The target was a DUF4286 family protein from Flavobacteriales: MISTMIIYNVTVSVDKSIVNDWLKWMRNDHVPEIISTKIFNKAQINRLITENDSGHTFAVSYSCKSMKDLHNYQVNYAPLLQQKHFKKFGDKAVAFRTIMEVIDIF

The starting antibody Fv, numbered sequentially along its heavy (H:) and light (L:) chains, was: VH: EVQLVQSGAEVKKPGSSVKVSCKASGGTFIDGTISWVRQAPGQGLEWMGAIFLIFDVTNYAQKFQGRVTITADESTSTAYMELSSLRSEDTAVYYCARAEFNLMYFAYWGQGTLVTVSS VL: NFMLTQPHSVSESPGKTVTISCTRSSGSIEYYLVQWYQQRPGSAPTTVIYENDERPSGVPDRFSGSIDSSSNSASLTISGLKTEDEADYYCQSLEVIKNHTIFGGGTKLTVL

This is the structural model for those sequences.
């Protein structure tokens, strides 16, 4: 039996001057705190590789079992966690959020 | 049993501000959210924003961004909504509504506060 | 944001069944959760359905909720209509990314 999987993806454009600080904080503080909510069973930080980007854009993907779980995260946890990110980095780390359903894995 | 009791009706002039209070009793104040929802005469419900009490974090509907301020005072178990630069179209009943941390709906509503904006 | 469109009014006789629709303007409704609120004249709203089809304690089982992907709509169904069911009914859903609450326009139910 395969569980339905939803991916909450946060694409972050990070200012060159704070990339190392942002990655350290994401790795050591922010992602662990998001996982501690027990909503998401997996998180992954990917760097985008493009001709037009010097390596400062990241896709942070969080996996959960259902849209109900994602609603729970958004209502009960996201307001604080997003505020912490904004207070620390402001407009130097700009996020764009998307929600995806895993259709197939090969 | 959670109860929400709001401040009394207000009559205001255009351009002024109003601050409505919502006092909670019963339950644990910080374990939920307080939303503010208004209803113009003969119209539907309109969500204005919310405060997440345990974290003192606010979220506002785009329409009210810059005019609404939602706050809370834990020591008195009271939430407040302040709406500035009032216009006649802000005449409405203003409700506070509470969702508990683990609930996905507004389980408790205040009685409503009529704010009338007239010259 | 998306919109939730409800009929302005519906009416039906005591003892009969009525269905109130709530059509979502964008995004497939099957991915979202819909709540329903009842508001009697002069009163604050109360919840009759949450998470598409769940009833809060104290709400009679003649109130039921459903979703239909083909019409991209949610429905509130009230069977065995009573005069006390005469009220305004609002559907509600969350704009998930912004964490904003969106209400439908409301439906006035008249029990004749």

All structures and binding effects described here were computed rather than measured.

## Variant 1: L:Y31K

L:Y31, in CDR-L1, lay against the target's M67 and E101 and hydrogen-bonded to E101. With L:Y31K, the Fv was predicted to be a poorer binder than the starting design, which remained the template. The lysine formed a salt bridge with E101 but lost M67. An ion pair apparently could not replace the packing of an aromatic ring.

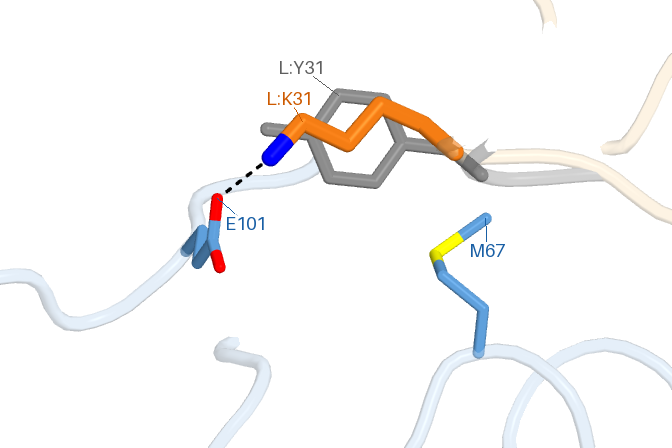
L:Y31K beside target M67 and E101, with the old side chain in gray, the new one in orange and target residues in blue. These views use one predicted model apiece and draw its polar contacts as dashes; the text counts only contacts that most of the models share.

## Variant 2: H:F101S + L:Y32N

H:F101, in CDR-H3, rested on target N76 and Y77, and L:Y32, in CDR-L1, on target M67. Set against the template, H:F101S + L:Y32N was modelled as a weaker binder and was dropped. The serine made a backbone hydrogen bond to N76, the asparagine had no lasting contact, and L:I97 lost its backbone bond to target Q74. Losing either ring could have been responsible.

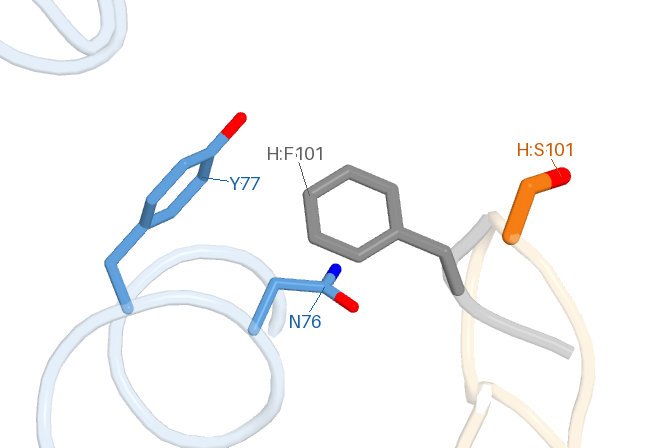
H:F101S with target N76 and Y77.

## Variant 3: H:F55G + L:N99R

H:F55, in CDR-H2, touched target L80, while L:N99, in CDR-L3, hydrogen-bonded to the backbone of target Q74. For H:F55G + L:N99R, the interface was predicted to bind far better, and this became the template.

The glycine made a backbone hydrogen bond to target Q83. The arginine lay along target Q74 and P79 and hydrogen-bonded to Q82. Removing the ring may have let the loop backbone approach the helix, while the longer arginine could both pack and donate a bond. Neither mutation was tested alone.

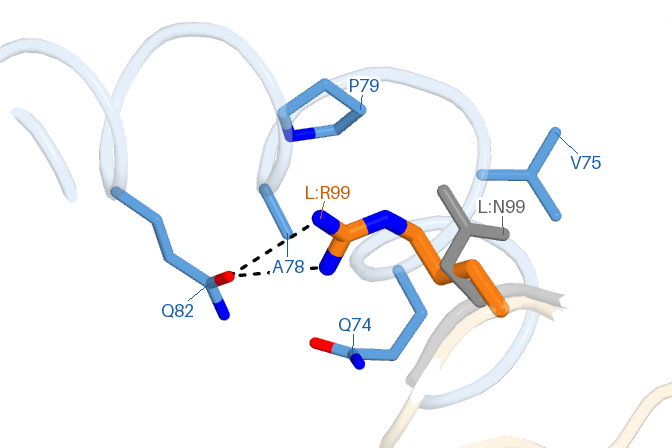
L:N99R among target Q74, V75, A78, P79 and Q82.

## Variant 4: L:Y31F

L:Y31F removed the hydroxyl from the tyrosine that touched target M67 and hydrogen-bonded to E101. Predicted affinity was maintained, and the template stayed as it was. The phenylalanine still covered both residues, though the hydrogen bond was gone and L:L33 lost contact with target K68. Taken with the lysine result, this suggested that the ring mattered more than the polar bond.

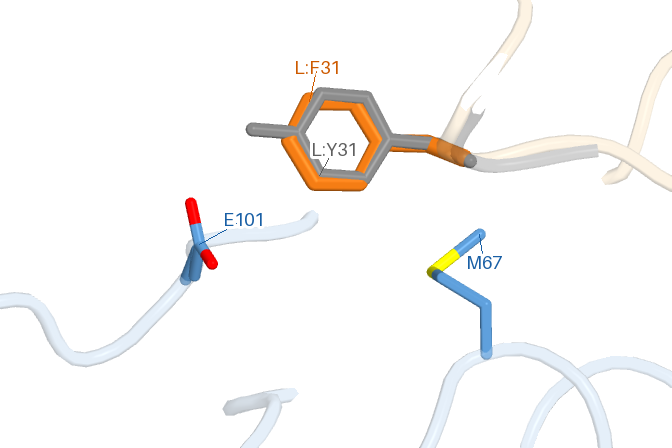
L:Y31F with target M67 and E101.

## Variant 5: H:F52D + L:I97L

H:F52, in CDR-H2, sat against target N76 and P79. L:I97, in CDR-L3, touched the target's strand residues R97 and I99 and made a backbone bond to Q74. Judged against the template, the predicted hold of H:F52D + L:I97L was far looser, and the pair was discarded.

The leucine kept the isoleucine's contacts and added target Y8, while the aspartate kept only P79. Elsewhere, H:G55, L:Y31 and L:L94 lost their links to target Q83, M67 and H71, respectively. A carboxylate against a nonpolar proline seemed the likelier culprit, although it was not isolated.

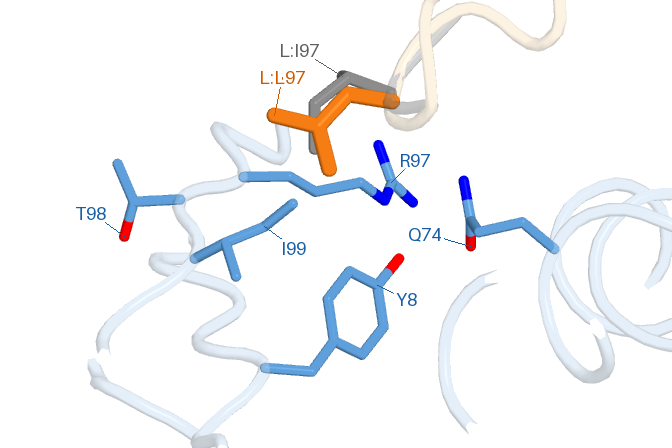
L:I97L with target Y8, Q74, R97 and I99.

## Variant 6: L:V96L

L:V96, in CDR-L3, nestled among target L70, H71, Q74 and I99, with a backbone bond to Q74. L:V96L gave a predicted improvement in binding and joined the template. The leucine kept the same partners, while L:L94 lost target H71 and L:I97 lost its bond to Q74. The contacts alone did not explain the gain, but the larger side chain may have filled the space between helix and strand more fully.

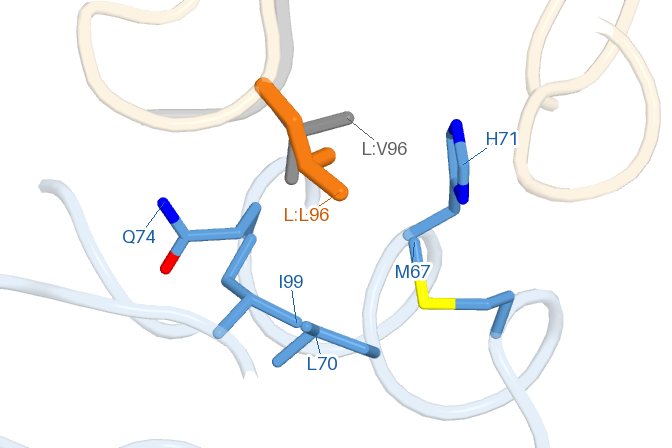
L:V96L among target M67, L70, H71, Q74 and I99.

## Variant 7: L:Y31R + L:L33H

In CDR-L1, L:Y31 covered target M67 and E101, and L:L33 touched target H71. Compared with the template, L:Y31R + L:L33H was computed to be a far weaker binder and was not kept.

The Fv shifted on the target, leaving the arginine without a stable partner and the histidine against target S54. CDR-H3 lost its packing against target Y77 and H71 and a backbone bond to N76. Polar replacements probably suited this patch poorly, though their separate effects were unknown.

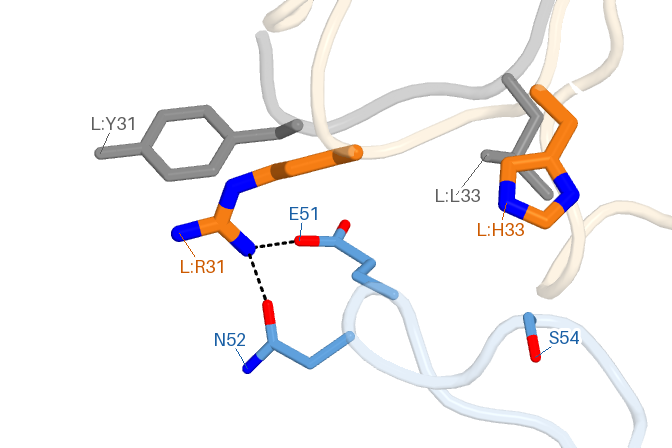
L:Y31R + L:L33H near target E51, N52 and S54, with the old binder laid onto the new pose.

## Variant 8: H:D56Q

H:D56, in CDR-H2, only grazed target Q83. With H:D56Q, the interface was expected to bind no differently, so the template kept aspartate. The glutamine found no consistent partner, suggesting that this peripheral side chain and its charge contributed little.

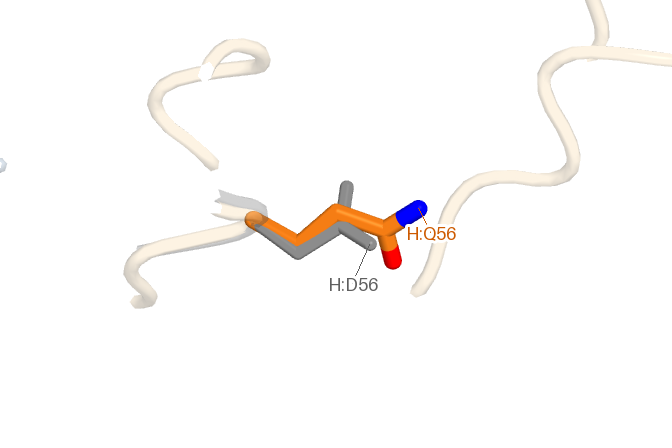
H:D56Q, with no target residue close enough to be drawn.

## Variant 9: H:F101A

H:F101A removed the ring that lay on target N76 and Y77. Computed affinity held about level, and the template was unchanged. The alanine made no lasting contact, and H:N102 lost its backbone bond to N76, so the contacts did not explain the tolerance. The ring appeared dispensable. This hinted that variant 2 had suffered from L:Y32N or from serine specifically, although its template was different.

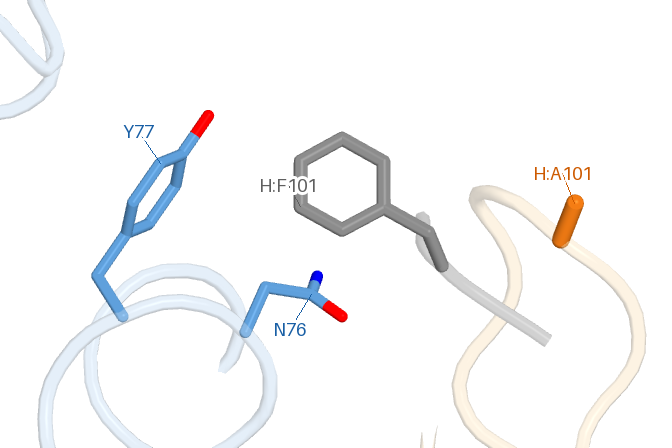
H:F101A with target N76 and Y77.

## Variant 10: H:A99I + H:N102G

In CDR-H3, H:A99 had no stable contact with the target, and H:N102 made a backbone bond to target N76. The modelled hold of H:A99I + H:N102G was firmer than the template's, and both mutations were carried forward.

The isoleucine reached target V75, the glycine preserved the bond to N76, and H:L103 gained its own backbone bond to N76. New hydrophobic packing, a loop freed by glycine to settle against the helix, or both could have accounted for the gain.

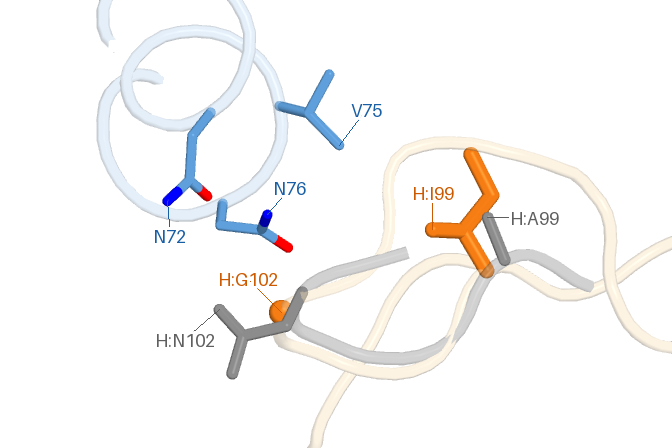
H:A99I + H:N102G with target N72, V75 and N76.

## Variant 11: L:L33I

L:L33 lay against target K68 and H71 in this template. L:L33I was predicted to bind on par with it and was not adopted. The isoleucine kept both contacts and added a backbone hydrogen bond to H71, which brought no evident benefit. Either aliphatic isomer seemed to fit.

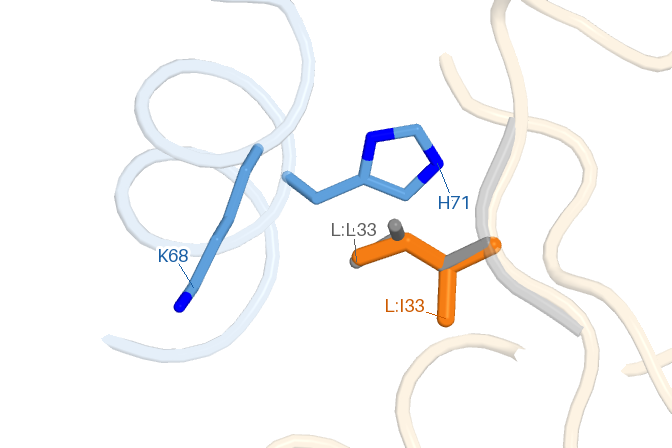
L:L33I with target K68 and H71.

## Variant 12: H:D56G + L:R99Q

H:D56 brushed target Q83, while L:R99 lay along target Q74 and P79 and hydrogen-bonded to Q82. Set against the template, H:D56G + L:R99Q was modelled as an equivalent binder and was left aside. The glycine still only skimmed Q83. The glutamine lost the arginine's packing but kept the Q82 bond, so reaching Q82 may have mattered more than carrying a charge.

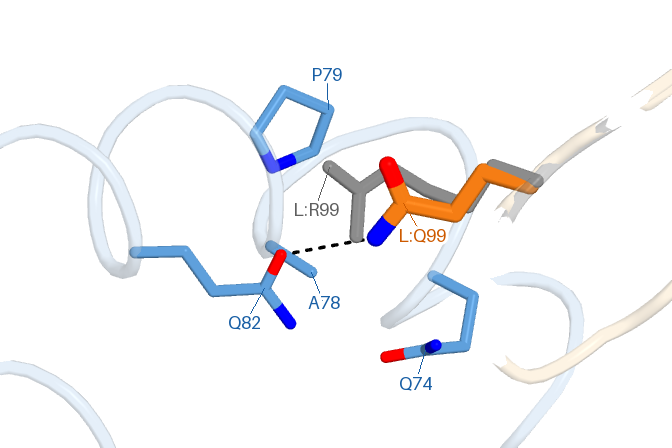
L:R99Q with target Q74, A78, P79 and Q82.

## Variant 13: H:G55W + L:L96S

H:G55 made a backbone bond to target Q83, and L:L96 sat among target L70, H71, Q74 and I99. For H:G55W + L:L96S, the interface was predicted to bind far worse, and the template stood.

The tryptophan spread over target L80, Q83, K84 and K87 but lost the backbone bond. The serine kept its backbone bond to Q74 and hydrogen-bonded to H71, but gave up the leucine's packing. The new contacts apparently could not offset a vacated hydrophobic site, the lost Q83 bond, or both.

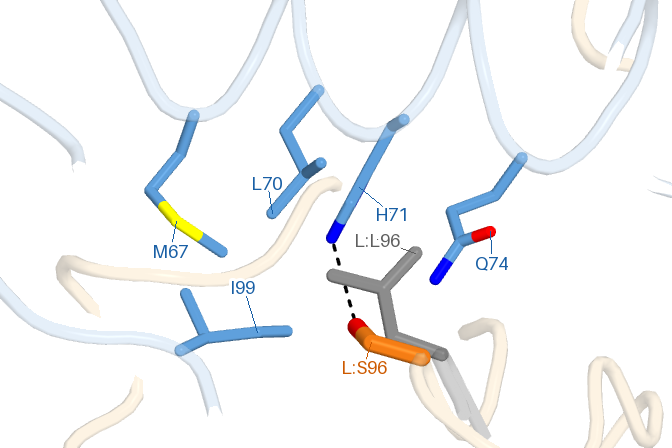
L:L96S among target M67, L70, H71, Q74 and I99.

## Variant 14: H:M104I + L:K98L

H:M104, in CDR-H3, stretched across target K68, H71, N72 and V75, whereas L:K98, in CDR-L3, had no regular partner. With H:M104I + L:K98L, expected affinity was about the same, and neither was retained. The isoleucine touched only V75 and the leucine stayed clear of the target. L:E51 gained packing against K68, which may have offset some of the methionine's lost reach.

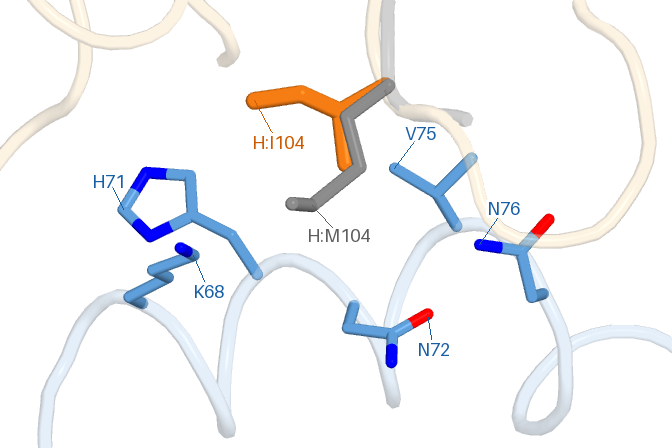
H:M104I with target K68, H71, N72, V75 and N76.

## Variant 15: H:I30R

H:I30, in CDR-H1, made no persistent contact with the target. The predicted hold of H:I30R was neither firmer nor looser, so the template kept isoleucine. The arginine did not engage the target either, probably because the position lay outside the interface.

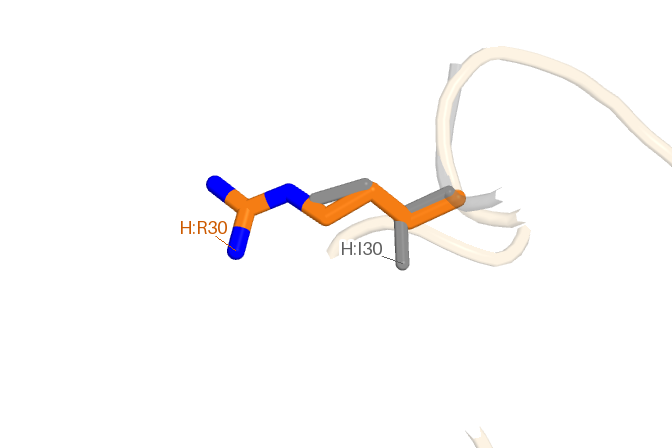
H:I30R, with no target residue near enough to be shown.

## Variant 16: H:F101I + L:R99Q

H:F101 rested on target N76 and Y77, and L:R99 engaged target Q74, P79 and Q82. H:F101I + L:R99Q was computed to bind about as well as the template and did not replace it. The isoleucine kept only N76, while the glutamine touched Q74 and hydrogen-bonded to Q82. This fitted the earlier signs that neither the ring nor the charge was essential.

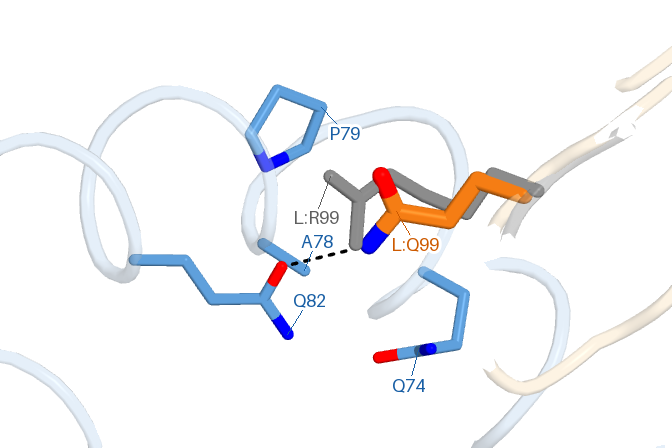
L:R99Q beside target Q74, A78, P79 and Q82.

## The best design and what the predictions favored

Variant 10 was the best overall, with far better predicted binding than the start. It carried H:F55G + H:A99I + H:N102G + L:V96L + L:N99R, and its interface was modelled with confidence.

Its sequence was: VH: EVQLVQSGAEVKKPGSSVKVSCKASGGTFIDGTISWVRQAPGQGLEWMGAIFLIGDVTNYAQKFQGRVTITADESTSTAYMELSSLRSEDTAVYYCARIEFGLMYFAYWGQGTLVTVSS VL: NFMLTQPHSVSESPGKTVTISCTRSSGSIEYYLVQWYQQRPGSAPTTVIYENDERPSGVPDRFSGSIDSSSNSASLTISGLKTEDEADYYCQSLELIKRHTIFGGGTKLTVL

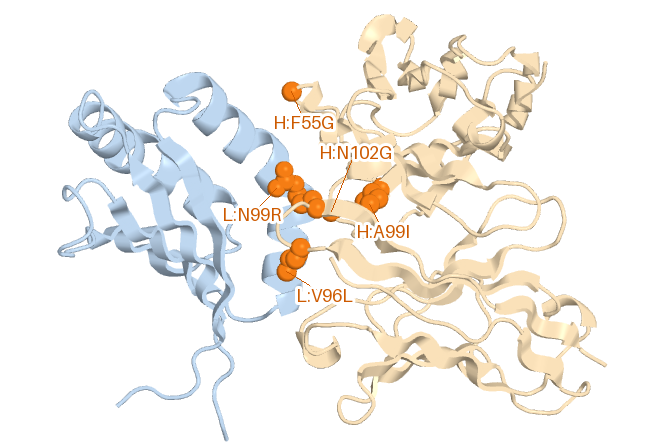
The whole final complex, with the target in pale blue, the binder in pale orange and the side chains that differ from the start as orange spheres.

The predictions favored a binder that covered the target's helical surface from M67 to Q83 and reached the neighboring strand at R97, I99 and E101. The clearest single preference was leucine over valine at L:96, between target L70, H71, Q74 and I99. Nearby, the better designs had an aromatic ring at L:31 over target M67 and E101, and leucine or isoleucine at L:33. They also retained L:Y32 on target M67 and H:F52 on target P79, although those two were only mutated in pairs.

Further along the target, the favored arrangement combined isoleucine at H:99 against V75 with glycine at H:102, in a loop whose backbone bonded to N76. It also paired glycine at H:55, backbone-bonded to target Q83, with a long hydrogen-bonding side chain at L:99, arginine or glutamine, reaching target Q82. H:30, H:56, H:104 and L:98 tolerated the mutations tried, and H:101 accepted alanine or isoleucine.

The predictions argued against lysine at L:31, even with its salt bridge. On the less certain evidence of paired mutations, they also argued against bulk at H:55, arginine at L:31, and trading the packing residues at H:52, L:32, L:33 or L:96 for polar or charged ones.